# A minibinder in the catalytic cleft of nas-11

Target, the zinc metalloproteinase nas-11 of Caenorhabditis elegans: SALYFEGNLIKKWDPSSPIRYVLDSSLEDLDKNDVRAAIYEIEKNTCIRFKELSSPPTGSHIVYYKVDSPTFCGLSYVGRADPANPVYLSFGCDNNKGVAIHETMHALGVAHQHLRNDRDQFITINWSNIDPQQYDAFVVVDSKLYTSYGVKYAYDSIMHYNGYTAAQNIAIPTMNPKTNSAVNLKVLGQRQKMGTTDIELLKKMYCQPGCDDKNVYCGAWALKDLCKNPGHDQYMAANCKKSCGLCAIGK

Starting minibinder, 65 residues: MSRRRRRLTPHQRRRRAQADRIIERRGITDRDIAAMLRDFLIHSDEPPSVVRQRLGRIIAVDLRR

Predicted complex (target, then binder):
Amino acid sequence: SALYFEGNLIKKWDPSSPIRYVLDSSLEDLDKNDVRAAIYEIEKNTCIRFKELSSPPTGSHIVYYKVDSPTFCGLSYVGRADPANPVYLSFGCDNNKGVAIHETMHALGVAHQHLRNDRDQFITINWSNIDPQQYDAFVVVDSKLYTSYGVKYAYDSIMHYNGYTAAQNIAIPTMNPKTNSAVNLKVLGQRQKMGTTDIELLKKMYCQPGCDDKNVYCGAWALKDLCKNPGHDQYMAANCKKSCGLCAIGK
Amino acid sequence: MSRRRRRLTPHQRRRRAQADRIIERRGITDRDIAAMLRDFLIHSDEPPSVVRQRLGRIIAVDLRR
């Protein structure tokens, strides 16, 4: 589920401009590369664009921090927050690029998959094995603030918790898939890449329907400034909408 | 994260108190998570009613295995 912006006081990122972000000095060079790779994966799969800055700007932006925490992989506020969205990353978990994708998707307005209002059709929660101090992490989202955008529940969502999250007995799951349970239990909590439903959700939140590039060279041509070049701009606008930044809702 | 013991403004003290009430009501006992929630609230310009709606179920933690 993701924030429902229509009728809410919470504002989404302006899709007509790149989302500005800063890599705080707490990040080491290898950490910065993981964040940049995470951002690239979002940009590759959606119309969402980001702009890296060397220092915090005025107005809405994201700041990525490294924190030395033994208790989490990442922490992010869900949806745009002003003056800035801090994203905290420990870089002490498996697949740190994937964690950065996960936390960036929170900043874009996406909640955890297991907190969907339909989650009980797909997983069984083992409440007796959940650390009582973590019960809040299993409370379903408020349907007045959140919607699925018509996107189906997916066990492989990068926004899904691991099946052993918050376990008192770490050998026993806290969440069991109801379908193909042995296989899907291993899938829960994957941080390798965005799932197809993760991409679909972001597109529905921020991108015009059916808007895409029709030519494999569109990216290269856009980098050569052909999007507004007289003599090429009509072809680019018709065939390279994604690469030319023409897919954001509201243009 | 800032670990600065900067003196808080009166506004920031009120925001801190709001964060503490949310932390208590939600049963959040992890020190690092609580500190980060306080930091969010102290620096947020959003009305308290909006912040409350987002912090209670909105703040996400990617827990370790």
């Amino acid at each position: 589920s993701a924030l429902y912006f229509e009728g809410n006081l919470i504002k989404k990122w302006d899709p007509s401009s790149p989302i500005r972000y800063v890599l705080d000095s707490s990040l080491e060079d290898l950490d910065k590369n993981d964040v940049r790779a995470a951002i690239y994966e979002i940009e590759k799969n959606t119309c969402i664009r980001f702009k890296e800055l060397s220092s915090p700007p005025t107005g809405s932006h994201i700041v990525y921090y490294k924190v030395d925490s033994p208790t989490f992989c990442g922490l992010s506020y869900v949806g745009r927050a002003d003056p800035a969205n801090p994203v905290y990353l420990s870089f002490g978990c498996d697949n740190n690029k994937g964690v950065a994708i996960h936390e960036t998707m929170h900043a874009l307005g996406v909640a955890h998959q297991h907190l969907r209002n339909d989650r009980d059709q797909f997983i069984t929660i083992n409440w007796s094995n959940i650390d009582p101090q973590q019960y809040d992490a299993f409370v379903v989202v408020d349907s007045k603030l959140y919607t699925s955008y018509g996107v189906k529940y997916a066990y492989d969502s990068i926004m899904h918790y691991n099946g052993y999250t918050a376990a008192q007995n770490i050998a026993i799951p806290t969440m069991n898939p109801k379908t193909n349970s042995a296989v899907n239990l291993k899938v829960l909590g994957q941080r390798q890449k965005m799932g197809t439903t993760d991409i679909e959700l972001l597109k529905k939140m921020y991108c015009q329907p059916g808007c895409d590039d029709k030519n494999v060279y569109c990216g290269a041509w856009a980098l050569k400034d052909l999007c507004k070049n007289p003599g090429h701009d009509q072809y680019m606008a018709a065939n390279c909408k994604k690469s030319c930044g023409l897919c954001a809702i509201g243009k | 994260m800032s670990r600065r013991r900067r003196r808080l403004t009166p506004h920031q003290r009120r925001r801190r108190a709001q964060a503490d009430r949310i932390i208590e009501r939600r049963g959040i006992t992890d020190r690092d998570i609580a500190a980060m929630l306080r930091d969010f609230l102290i620096h947020s310009d959003e009305p308290p009613s909006v912040v409350r709606q987002r912090l209670g179920r909105i703040i996400a933690v990617d827990l370790r295995r």

The site was the cleft around the target's zinc-binding motif, which includes H102, E103 and H106. Binder residues 59–63 formed a strand that hydrogen-bonded to the backbone of target C73, G74 and S76. The binder's second helix lay against target F72, L75, Y77 and Y88, while its third helix reached target I10, V78 and Y146.

All structures and binding effects described here were computed, and none was tested experimentally. Each mutant was made from the best design so far, called the incumbent, and compared with it.

## 1. S44R

The substitution modeled first was S44R, and it appeared to impair binding. Binder S44, in a loop, had only grazed target D82. Although arginine might have paired with that carboxylate, the mutant could not be placed reliably, so no contact explained the loss. Serine was kept.

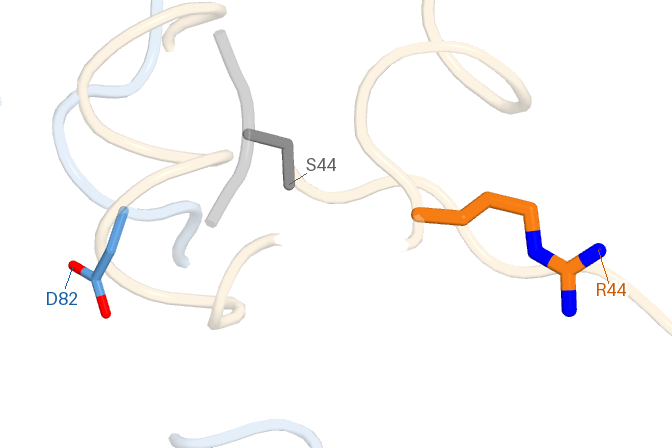
S44R near target D82, overlaid on the earlier pose, with the old side chain gray, the new one orange and target residues blue. These views use one predicted model apiece and draw its polar contacts as dashes; the description keeps to bonds found in a majority of the models.

## 2. I58F

What I58F did to predicted binding was improve it greatly, and this mutant became the incumbent. At the end of the third helix, isoleucine had rested on target Y77, V78 and Y146; phenylalanine instead met target L115, D136 and A137. Binder D45 and E46 also gained contacts around target A81 and D82, though some others were lost. The larger ring may have favored a better seating of the whole region.

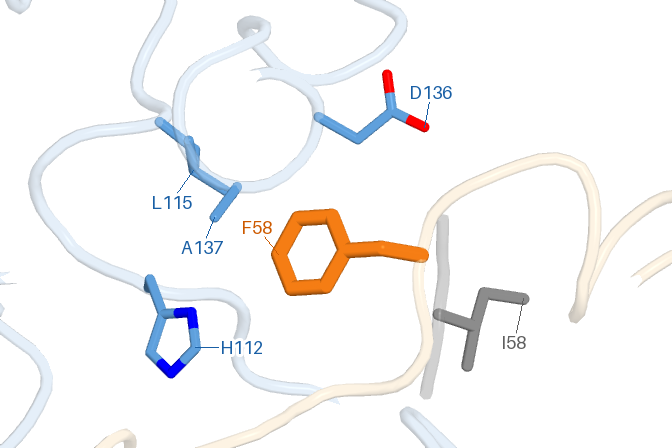
I58F among target H112, L115, D136 and A137, with the old binder laid onto the new pose.

## 3. L37I

Computed binding after L37I was worse than that of the incumbent, so leucine stayed. Both side chains only brushed target Y77 from the second helix, but binder D45 lost its packing against target D82. The local contacts explained little; β-branched isoleucine may simply have suited the helix less well.

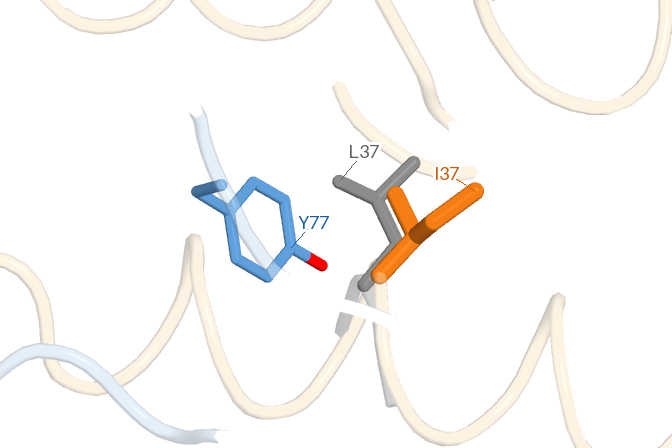
L37I beside target Y77.

## 4. D62S

D62S, compared with the incumbent, was predicted to reduce affinity sharply and was discarded. In the binder strand, aspartate had packed against target C73 and H102 and formed a salt bridge with target R191, despite lying near the like charge of target E103. Serine kept the backbone pairing and hydrogen-bonded to E103, but gave up that packing and the bridge. Relief of the repulsion apparently did not repay those losses.

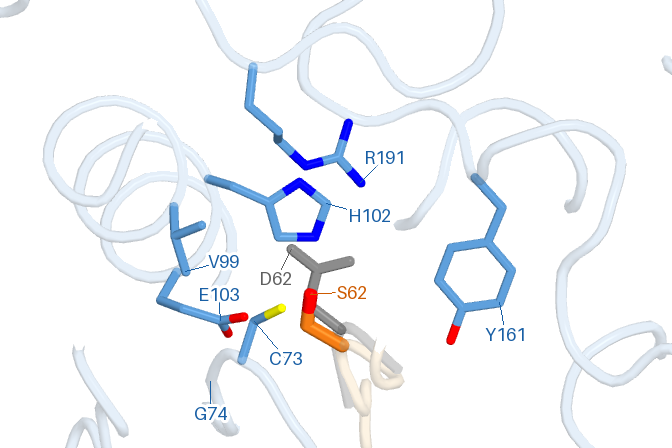
D62S among target C73, G74, H102, E103 and R191.

## 5. D32W

The binder carrying D32W outperformed the incumbent in modeled binding and replaced it. Early in the second helix, aspartate had scarcely reached target residues 68–70. Tryptophan packed against target V67, S69 and P70 and hydrogen-bonded to the backbone of target D68, probably covering surface that the short acid left unused. Along the same helix, binder M36 regained target L75, and binder D39 bonded to target Y88.

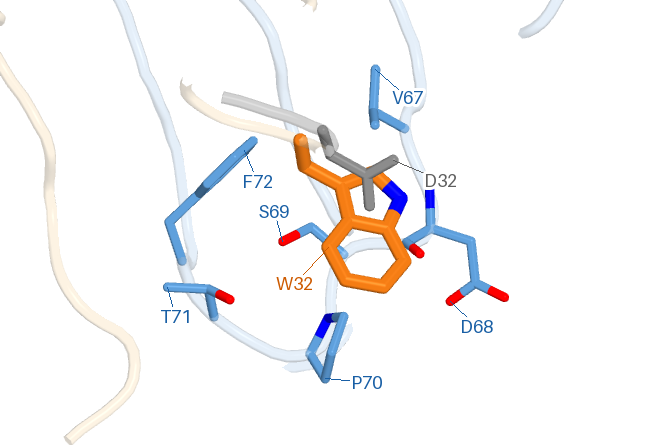
D32W against target V67, D68, S69 and P70.

## 6. F58L and D62L

Modeled in this case were F58L and D62L, which together appeared to impair binding severely. Binder F58 had contacted target L115 and V141, and binder D62 had paired with target R191. The mutant found no dependable pose and was dropped. Loss of the charge was a plausible cause, but the pair did not separate the two effects.

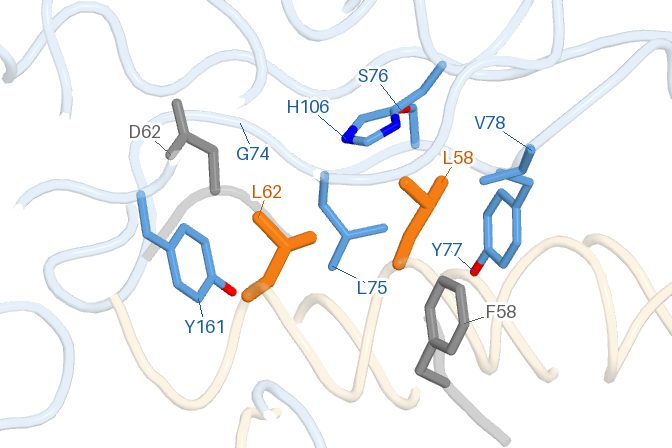
F58L and D62L overlaid on the earlier pose, near target G74–V78, H106 and Y161.

## 7. D62L

The predicted effect of D62L alone was a large reduction in binding, and the incumbent stood. Leucine retained the backbone bonds and packed against target C73, V99, H102, Y161 and R191, while the binder shifted. Broader nonpolar contact seemed a poor exchange for the salt bridge.

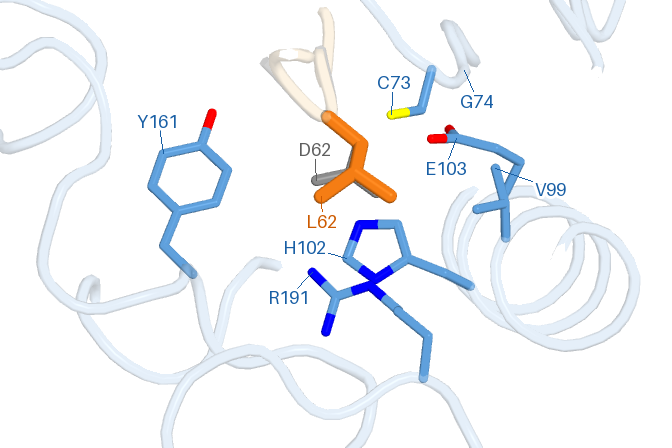
D62L among target C73, V99, H102, Y161 and R191.

## 8. D62M

Modeled binding after D62M was far worse than that of the incumbent. Flexible methionine reached target V99, H102 and R191, but lost the salt bridge and the backbone bond to target G74. Neighboring binder L63 also left target Q134 and T165. Aspartate stayed, and the results with serine, leucine and methionine together suggested that its charge mattered.

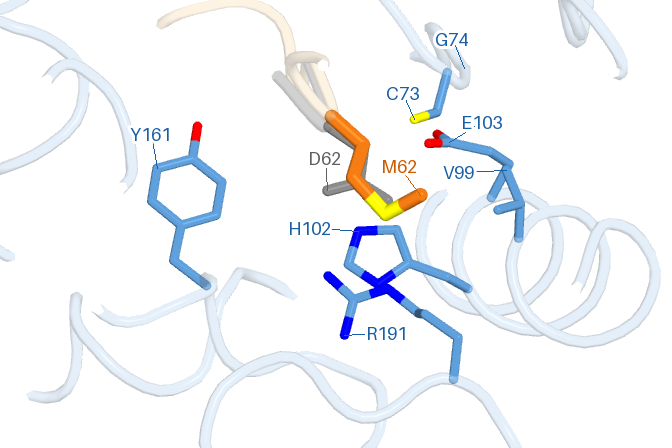
D62M among target G74, V99, H102 and R191.

## 9. R65A

Relative to the incumbent, R65A was predicted to lower affinity and was not kept. The binder's terminal arginine had only skimmed target Y164, T165, A166 and I170, whereas alanine packed against target N162. Farther away, binder F58 exchanged target L115 for Y146. These changes offered no clear explanation.

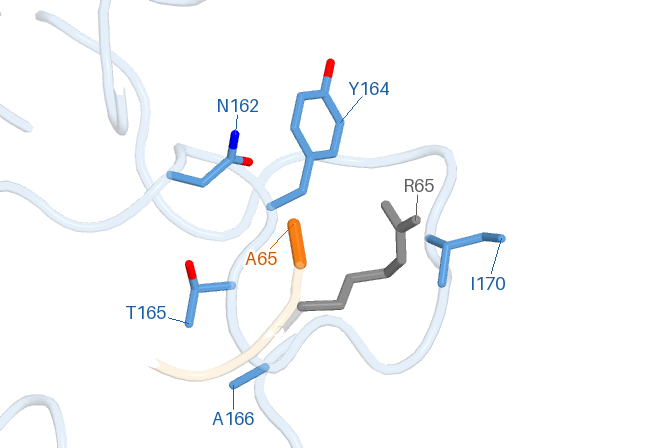
R65A near target N162, Y164, T165, A166 and I170.

## 10. V61A and L63A

With V61A and L63A in its strand, the binder underperformed the incumbent in computed binding, and neither substitution was retained. Position 61 kept its backbone bond to target Y161 but lost target F72 and L75; position 63 lost target Q134 and T165. The pose also moved, suggesting that one or both side chains helped to seat the strand.

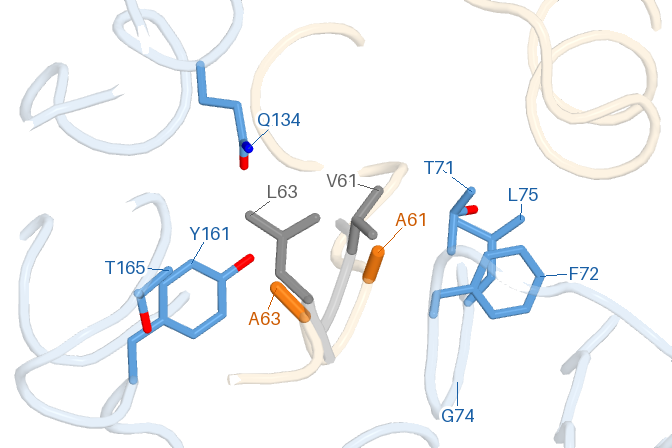
V61A and L63A near target F72, L75, Q134, Y161 and T165.

## 11. F40V and F58L

This model combined F40V and F58L, which appeared to weaken binding greatly and were set aside. In the second helix, binder F40 had spanned target Y77, A81 and P86, of which valine reached only Y77. Binder residue 58 moved from target L115 and V141 to L9 and I10, gaining a backbone bond with target V78. The reduced coverage at position 40 may have been costly, but neither substitution was tested alone.

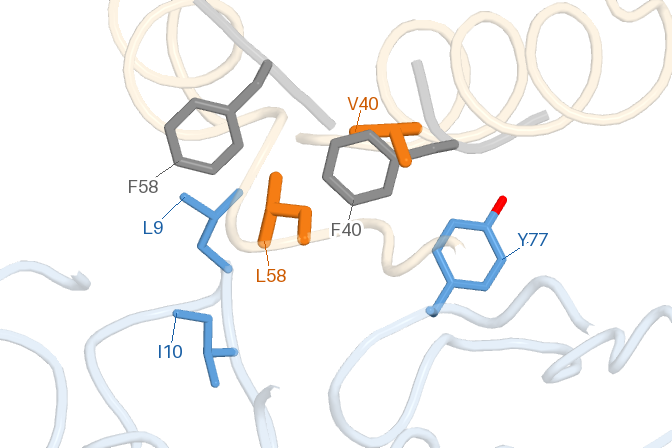
F40V and F58L near target L9, I10 and Y77, with the old binder laid onto the new pose.

## 12. W32Y and R54N

What W32Y and R54N did to predicted binding was improve it, and both entered the incumbent. Tyrosine kept target V67 but traded the target's 68–70 segment for F72 and Y88, aromatic neighbors suited to its ring. In the third helix, asparagine gave up arginine's packing and its bonds to the backbone of target residues 78–80, touching target L9 instead. The binder shifted, bringing its M36 onto target S76, Y77 and P86. The gain may have come from this reseating and could not be assigned to either substitution.

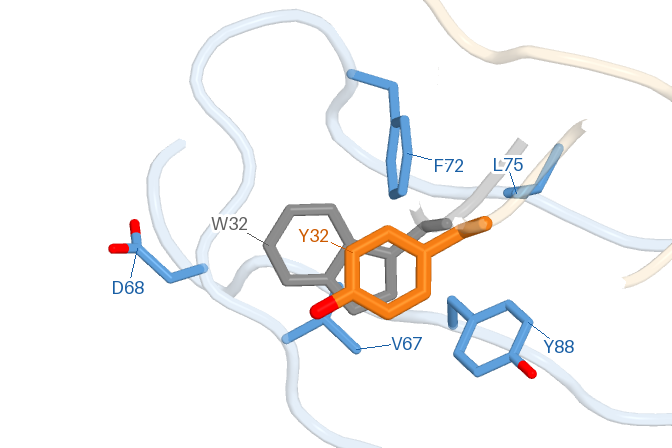
W32Y near target V67, F72 and Y88, with the old binder laid onto the new pose.

## 13. F58L and D62L

Computed binding after F58L and D62L, now in the reseated binder, was far worse than that of the incumbent, which remained. Binder F58 had by then settled against target L9 and I10, while binder D62 still bridged to target R191. The mutant had no well-defined placement, but its outcome agreed with the earlier cost of D62L alone.

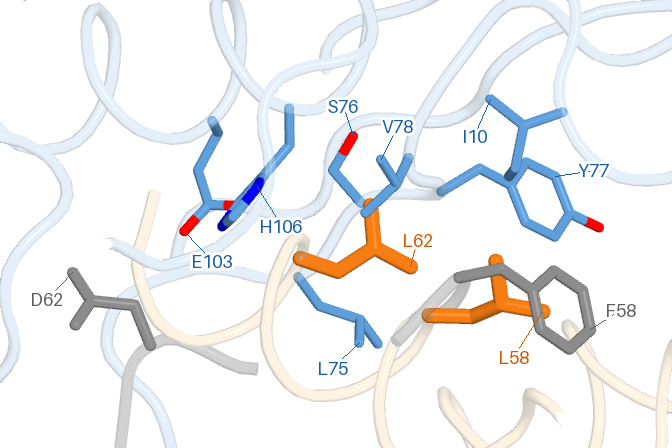
F58L and D62L overlaid on the earlier pose, near target I10, L75–V78, E103 and H106.

## 14. H43Y and F58L

H43Y with F58L was predicted to enhance affinity over the incumbent, and both were carried forward. At the end of the second helix, histidine had contacted target P83; the longer tyrosine covered target D82 as well. Leucine kept target L9 and the backbone bond with target V78 but lost target I10, and binder E46 gained a bond to the backbone of target N8. Leucine thus seemed acceptable at 58 with binder F40 and D62 intact, although its own contribution was unresolved.

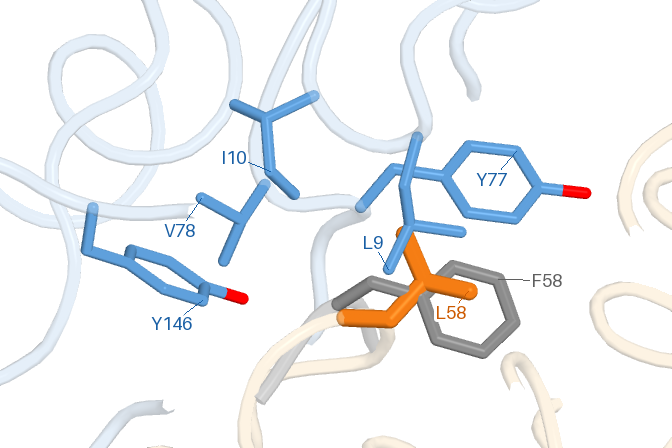
F58L among target L9, I10, Y77, V78 and Y146.

## 15. I33L and R64K

The binder bearing I33L and R64K matched the incumbent in modeled binding without displacing it. Either isomer at 33, in the second helix, lay against target L75. In the binder's tail, lysine reproduced arginine's contacts with target residues 69–73 and C93, losing those with target G92. These conservative exchanges apparently preserved what mattered.

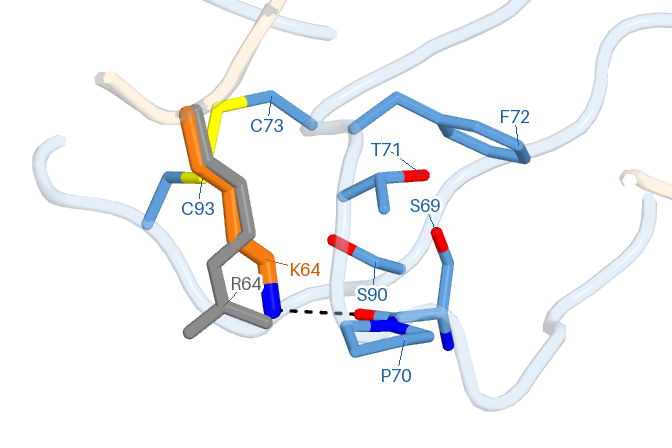
R64K beside target S69–C73 and C93.

## 16. L58W

The substitution modeled here was L58W, and it appeared to damage binding heavily, so leucine stayed. Tryptophan kept the backbone bond with target V78 but left target L9 for L145. As the pose changed, binder F40 lost target L9, and binder Y43 lost target D82 and P83. The indole was probably too bulky for a space that had accepted leucine and phenylalanine.

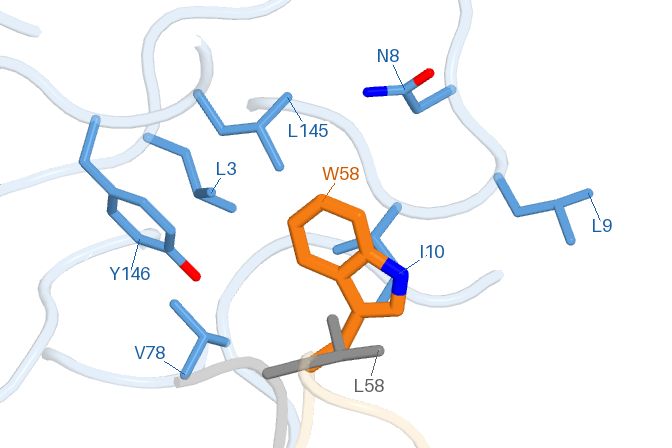
L58W among target L9, I10, V78, L145 and Y146.

## 17. V61I

V61I did essentially nothing to predicted binding, and valine was retained. Both strand residues packed against target F72 and bonded through the backbone to target Y161. The extra carbon found no new partner.

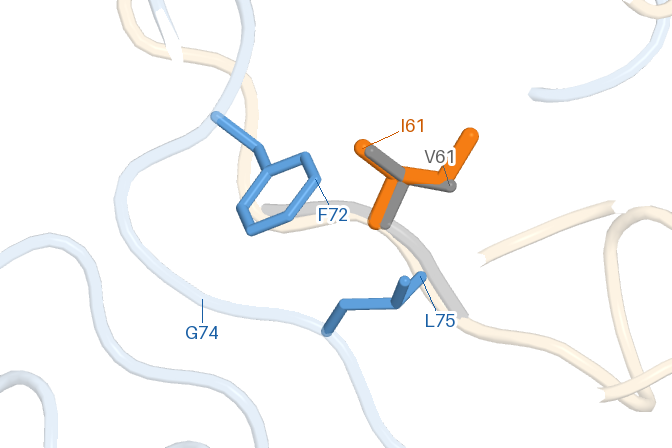
V61I beside target F72, G74 and L75.

## 18. R26K

Expected binding after R26K was on par with that of the incumbent, which was kept. Arginine in the first helix had formed a salt bridge with target D136, whereas lysine made no lasting target contact. That bridge therefore seemed dispensable, perhaps because binder R57 also paired with D136.

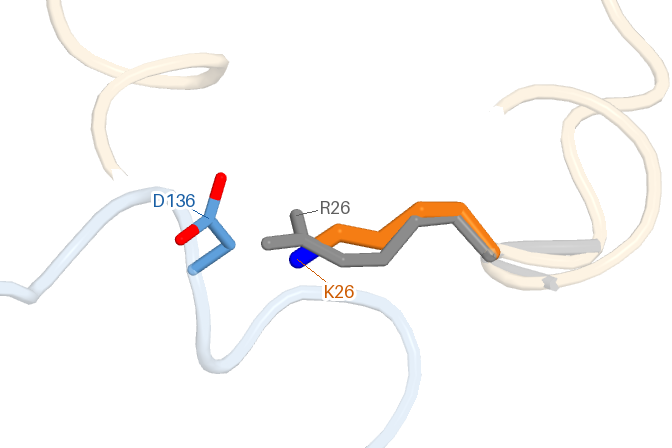
R26K near target D136.

## The resulting design and what the site favored

The best design was mutant 14, which differed from the start by D32Y, H43Y, R54N and I58L. It was predicted to bind far better than the starting design, with a confidently modeled interface.

Final sequence: MSRRRRRLTPHQRRRRAQADRIIERRGITDRYIAAMLRDFLIYSDEPPSVVRQNLGRLIAVDLRR

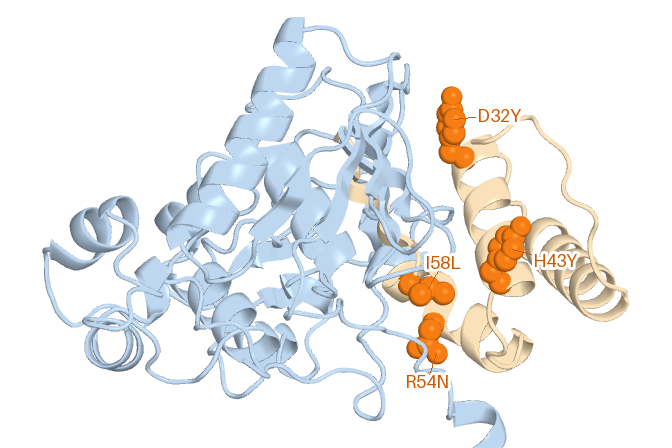
The final complex, with the target pale blue, the binder pale orange and side chains that differ from the start as orange spheres.

The predictions favored a binder strand paired with target C73, G74 and S76, with aspartate at binder position 62 facing target R191. Around it they favored aliphatic bulk at 61 and 63, judged as a pair, with valine or isoleucine serving equally at 61. A long basic residue, arginine or lysine, fitted at 64.

In the binder's second helix, the preferred designs placed an aromatic ring at 32 against target V67, and M36 and F40 over target Y77. Position 58 suited phenylalanine or, alongside binder Y43, leucine. Binder Y32 and N54 were likewise supported only as a pair.

The models most strongly disfavored neutral replacements at 62, tryptophan at 58, and F40V combined with F58L. They also disfavored S44R, L37I, R65A and the paired alanines at 61 and 63; the first three showed that even residues with little target contact could be costly to change.